Student: The target is a GntR family transcriptional regulator from Acidaminococcus: MKNTKEYVDKSPLSEKVYQKLINKIVTGEIAPESRLREEHIANEYNVSATPVREAFKRLASDGFIEIIPYHGAIVRGIDEKEIEDVYHCRLALENLALEEAIPRLTQNDIKKFETLVKKTESLSDMFGVADTNKKFHELIYEAANNKTLTRLIESLNMVLLRDMKFSASDESRKREIINEHKDIITALKYKNIEEAKKAMRRHILNGKEYIEKRKG

The starting design is a 69-residue minibinder: MKKSKKLTLKELKKFAKKARKKSKKLLKEMKENGDEEDIVAISNLVFAYYIEAGAEQEYKEKKKKKKKK

What does the site look like?

Tutor: The binder's second helix lies across target I22, V26, F127, M158, L161 and M164, with charged K134, R151 and E154 nearby. Its N-terminal loop meets the target's A168–D170 stretch. Nothing here is measured: structures and outcomes alike are computed.

Student: How does Y50M+I51S affect predicted binding strength?

Tutor: It decreases. M50 loses the tyrosine's contact with target L161, and S51 hardly reaches target F127, where isoleucine rested against both F127 and F166. Reduced hydrophobic burial is a likely cause.

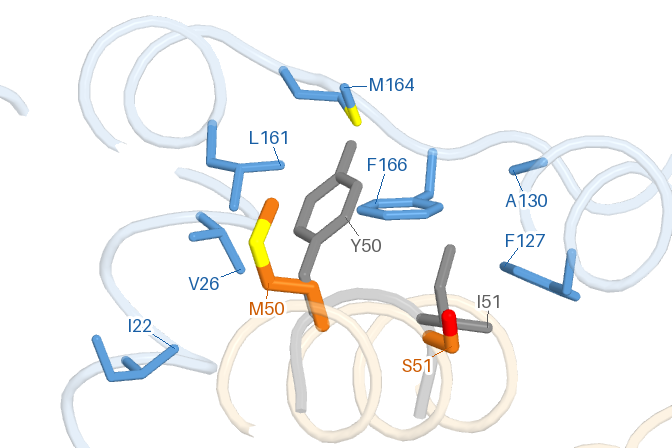
Y50M+I51S near target V26, F127, L161 and F166, with old side chains gray, new ones orange and target residues blue. Each close-up shows one of several predicted models, with close polar atoms joined by dashes; the text follows the consensus of the predictions, so the two can differ.

Student: What is the expected effect of K2N+F15N?

Tutor: Neutral. Binder K2 only grazed the target, and N15 still meets target D125 as phenylalanine did, so little changes. The baseline stays.

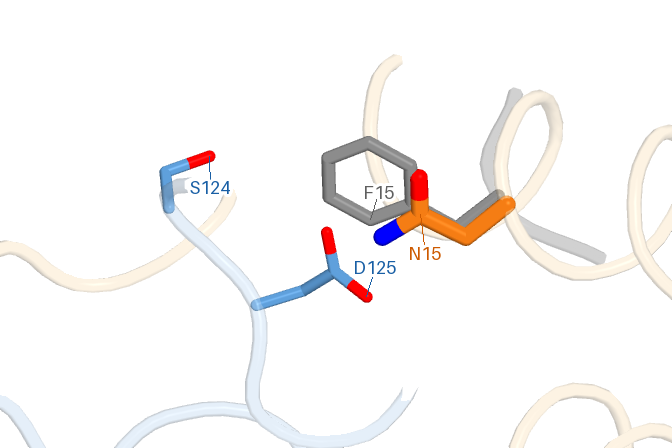
F15N beside target S124 and D125.

Student: Is K5L+L7A+A53Y enhancing, neutral or detrimental for modelled affinity?

Tutor: Strongly detrimental, with no reliable placement on the target. Alanine may forfeit L7's packing against target D125, A168 and S169, or tyrosine may crowd target T27, but both are guesses.

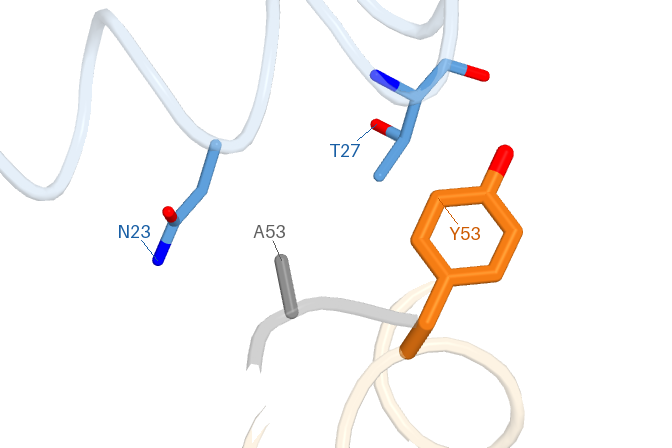
A53Y near target N23 and T27, overlaid on the baseline's pose.

Student: Up, down or flat: predicted binding after Y50H+A53F?

Tutor: Down. H50 keeps the tyrosine's neighbours and hydrogen-bonds to the backbone of target L161, while F53 still touches target T27. Binder V46 loses target F64, but the contacts offer no clear explanation.

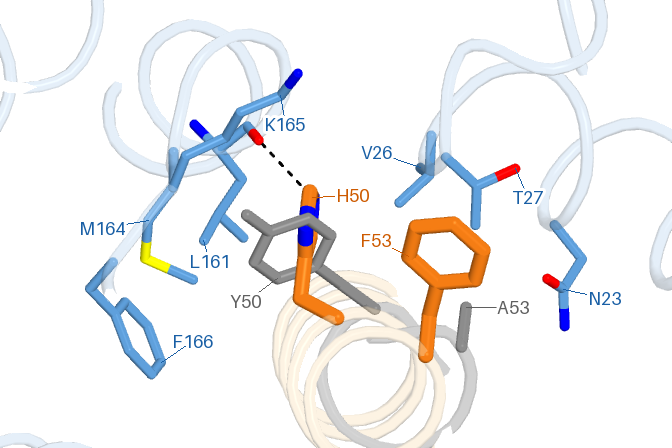
Y50H+A53F near target V26, T27, L161 and M164.

Student: Does S4H+F15Y+G54I compromise predicted binding?

Tutor: No, it strengthens it, and this candidate becomes the baseline. Y15's hydroxyl allows hydrogen bonds to target S124 and D125, and the residue now reaches target F127. I54 packs against target F127 and F166, a patch glycine scarcely touched. These gains plausibly outweigh losing S4's hydrogen bond to the target backbone at S169.

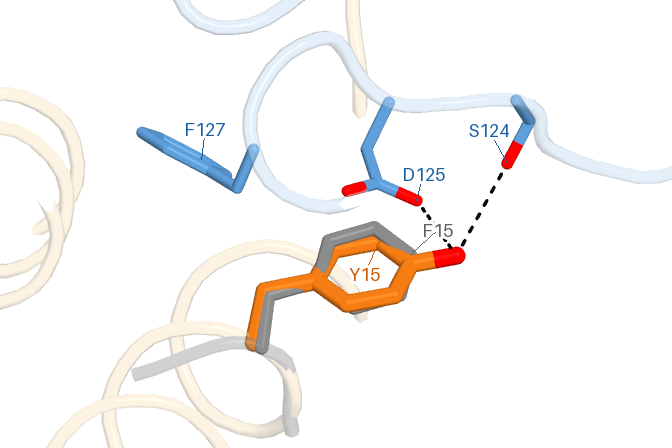
F15Y beside target S124, D125 and F127.

Student: I'm tempted to drop L12Y+L45H+Y49R. Would I miss a better binder?

Tutor: No, predicted binding declines. Y49 hydrogen-bonded to target E15 and lay against Y18 and Q19; arginine retains only Y18. Y12's contact with target A168 and H45's glancing contacts apparently cannot compensate.

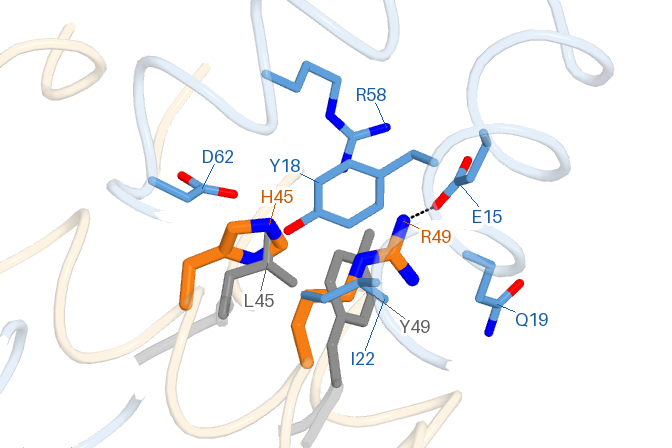
Y49R+L45H near target E15, Y18, Q19 and R58.

Student: What does H4D+Y50Q do to computed binding strength?

Tutor: It increases, giving a new baseline. Q50 gives up target I22 and F64 but hydrogen-bonds to the backbones of both L161 and M164, where tyrosine bonded only to L161. An amide suits this, since it can both donate and accept. D4, replacing a histidine with no stable contact, bonds to target E171's backbone despite acidic D170 nearby. Either substitution could be responsible.

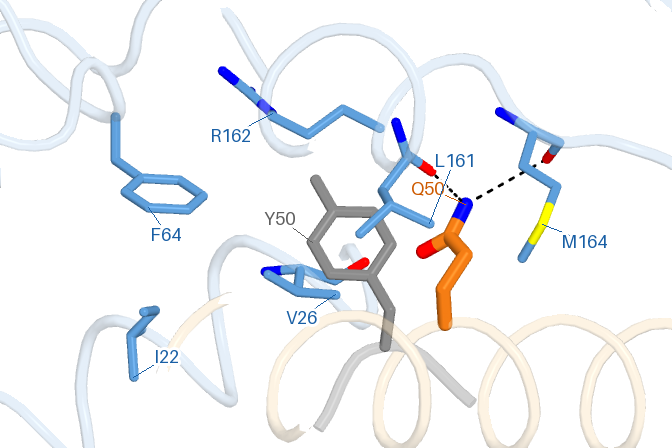
Y50Q among target I22, V26, F64, L161 and M164.

Student: And the predicted effect of V40K+I42E+Q50E, briefly?

Tutor: Very negative, and the binder shifts. K40 loses valine's packing against target R151 and E154. E42 trades target M158 for a salt bridge to K10, close to acidic D62. E50 loses both backbone hydrogen bonds, consistent with a carboxylate being unable to donate.

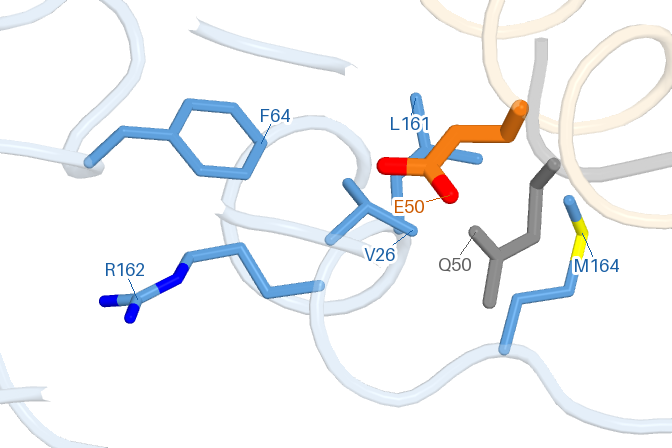
Q50E near target V26, L161 and M164.

Student: How would you classify L12T+E36R for modelled affinity?

Tutor: Detrimental. R36 forms a salt bridge with target E15, but sits near positive target R58 and loses the hydrogen bond the binder's backbone made to it. T12 loses leucine's contact with target F127. The new ion pair seems insufficient to cover those costs.

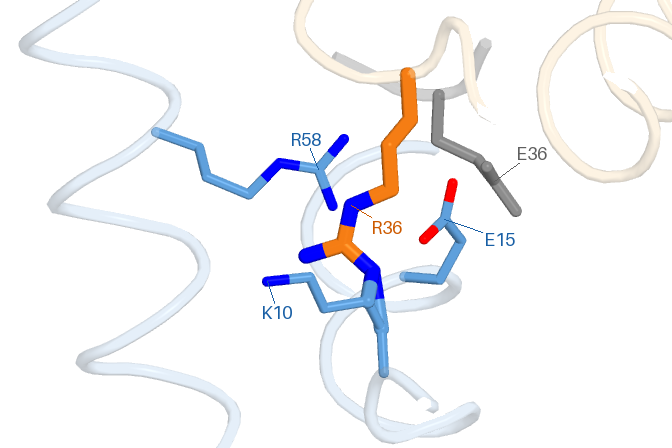
E36R near target K10, E15 and R58.

Student: Which way does predicted binding go with L7F+E37G?

Tutor: Up, and both substitutions join the baseline. F7 keeps target D125 and A168, exchanging F127 for S169; its broad ring may fit these loops better. G37 removes a side chain that only brushed target R58 and may free the binder's loop. The contacts don't settle which matters.

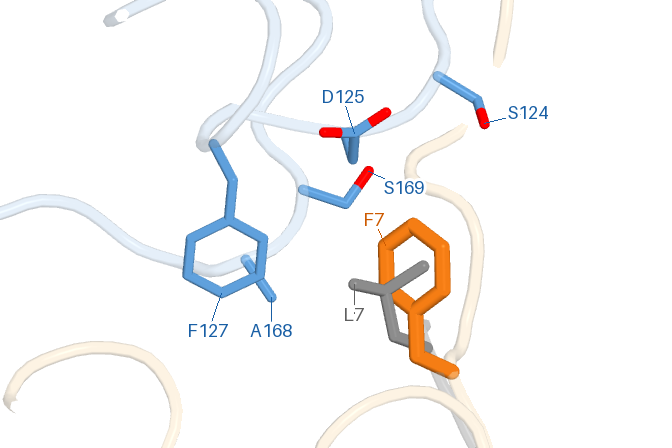
L7F near target D125, F127, A168 and S169.

Student: Is binding expected to suffer with L12P+V46S?

Tutor: Yes, severely. V46 nestled among target I22, V26, M158 and L161. Serine keeps only M158 and hydrogen-bonds to N23, probably a poor exchange in such a hydrophobic spot. P12 hardly touches the target, but proline could disrupt the binder's first helix.

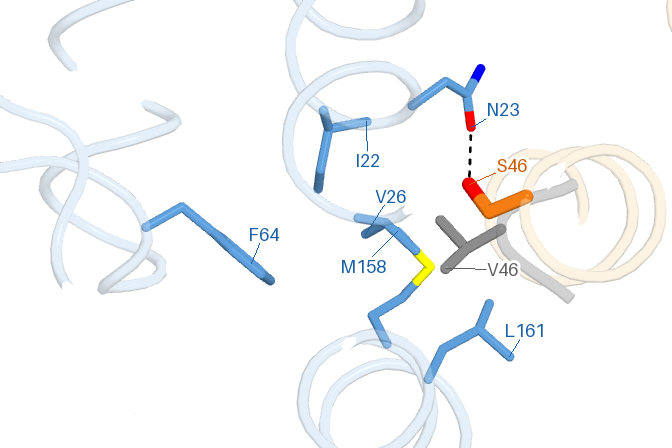
V46S among target I22, N23, V26, M158 and L161.

Student: Would skipping Q50V+E58H cost me a stronger binder?

Tutor: No, predicted binding falls sharply. V50 still touches target V26 and M164, but its side chain cannot make glutamine's hydrogen bonds. H58 adds contact with target F127 and a bond to F166's backbone, so I suspect position 50, though neither substitution is isolated.

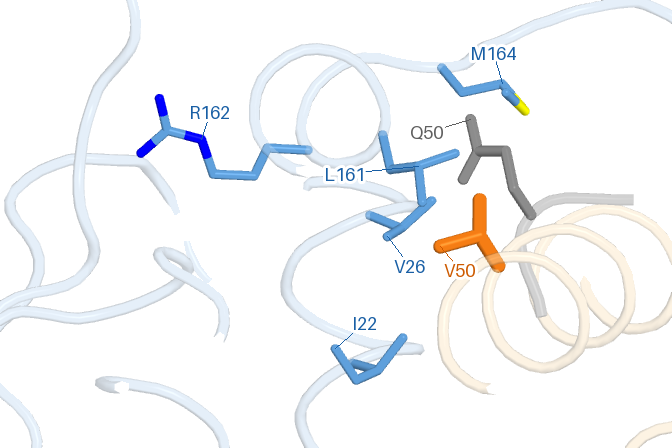
Q50V near target V26, L161 and M164.

Student: What is the impact of D4F+F7V on predicted strength?

Tutor: It decreases. F4 touches target S169 and E171 but loses aspartate's hydrogen bond to the E171 backbone. The smaller V7 keeps target A168 and bonds to S169 through its backbone, yet lets go of D125. Together they probably loosen the N-terminal loop's hold.

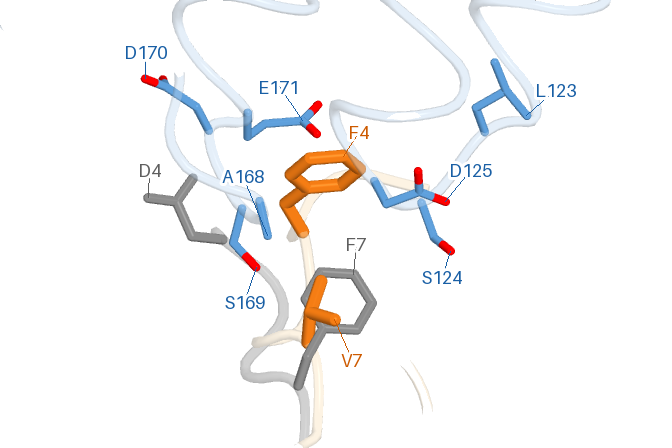
D4F+F7V near target D125, A168, S169 and E171.

Student: Your short verdict on modelled binding for L12V+V40R+A55K?

Tutor: Very negative, with no trustworthy pose to read contacts from. V40 lay against target R151 and A55 against target F127, so long positive side chains might bring repulsion or crowding.

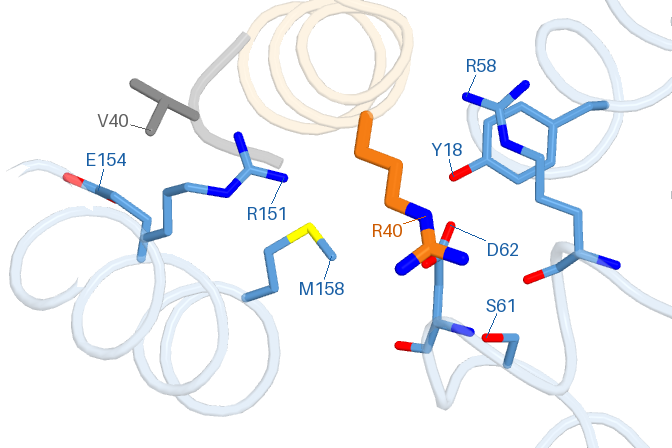
V40R near target R151 and E154, overlaid on the baseline's pose.

Student: Is V40T+F47L+A53I predicted to help affinity, harm it or neither?

Tutor: It harms it greatly. T40 loses target R151 and only skims E154, and binder D38's salt bridge to R151 disappears. L47 keeps most of phenylalanine's neighbours but loses target D131, while I53 adds target V26. Weaker packing at 40 and 47 may outweigh that gain.

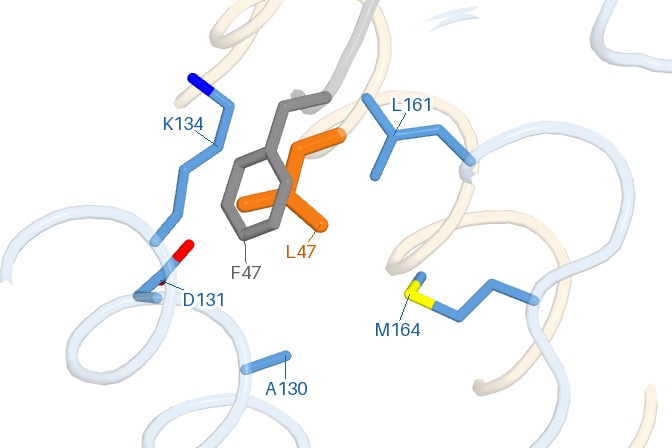
F47L among target A130, D131, K134, L161 and M164.

Student: Does computed binding rise, fall or hold after I39D+N44E?

Tutor: It falls. D39 loses isoleucine's packing against target S155 and M158 and approaches acidic D62. E44 turns a hydrogen bond with target K134 into a salt bridge, but sits near target E138. Binder D38 also loses its bridge to R151. The added negative charge seems poorly placed.

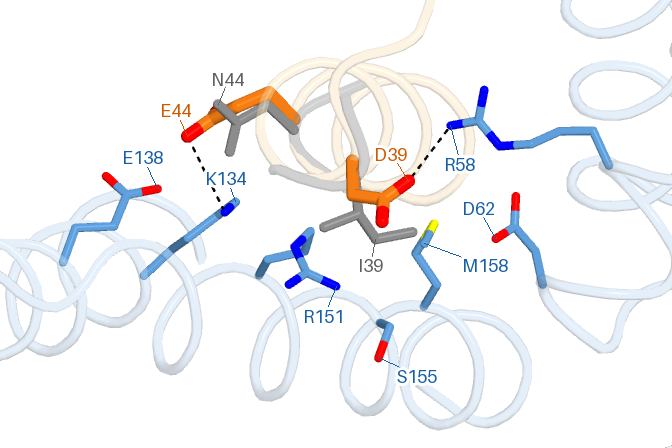
I39D+N44E near target D62, K134, E138, R151 and M158.

Student: Does V46I+A53E+E58G weaken the predicted binding?

Tutor: Yes, badly, and no dependable pose emerges. Isoleucine might overfill V46's niche, glutamate might fit poorly by target T27, and glycine removes the side chain that met target S167 and A168. These possibilities can't be separated.

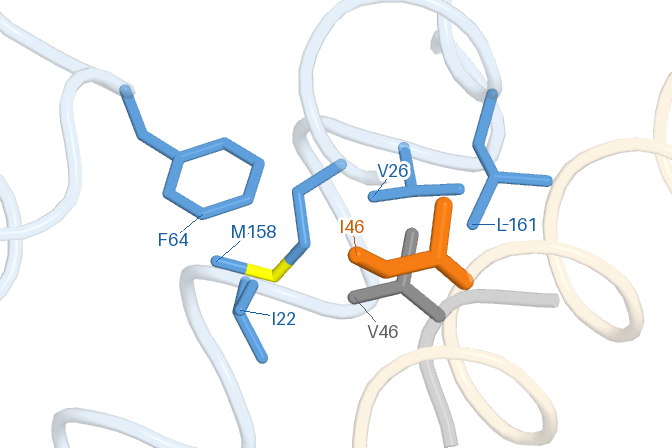
V46I among target I22, V26, M158 and L161, overlaid on the baseline's pose.

Student: Which design comes out best overall?

Tutor: The one carrying S4D+L7F+F15Y+E37G+Y50Q+G54I, predicted to bind far better than the start, with a confidently modelled interface: MKKDKKFTLKELKKYAKKARKKSKKLLKEMKENGDEGDIVAISNLVFAYQIEAIAEQEYKEKKKKKKKK

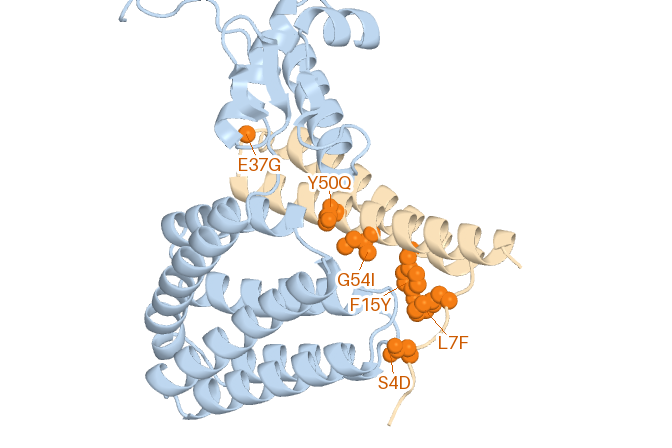
The final complex, with the target pale blue, the binder pale orange and side chains that differ from the start as orange spheres.

Student: So what does this target want from a binder?

Tutor: The predictions favor a hydrophobic face on the second helix: I39 and I42 against target M158, V40 against R151 and E154, V46 among I22, V26 and L161, F47 between A130 and L161, and I51 and I54 over F127 and F166. They also favor tyrosine at 49 and a small alanine at 53.

Around that core, they favor well-placed polar groups: Q50 bonding to the target backbone at L161 and M164, D4 to the backbone at E171, and D38 pairing with R151. Aromatic F7 and Y15 meet target D125.

Since every candidate combines substitutions, these preferences are inferences. They argue against charges at 39, 40, 42 and 50, shrinking 7, 46, 47 or 51, proline in the first helix, and salt bridges that bring a like charge close by.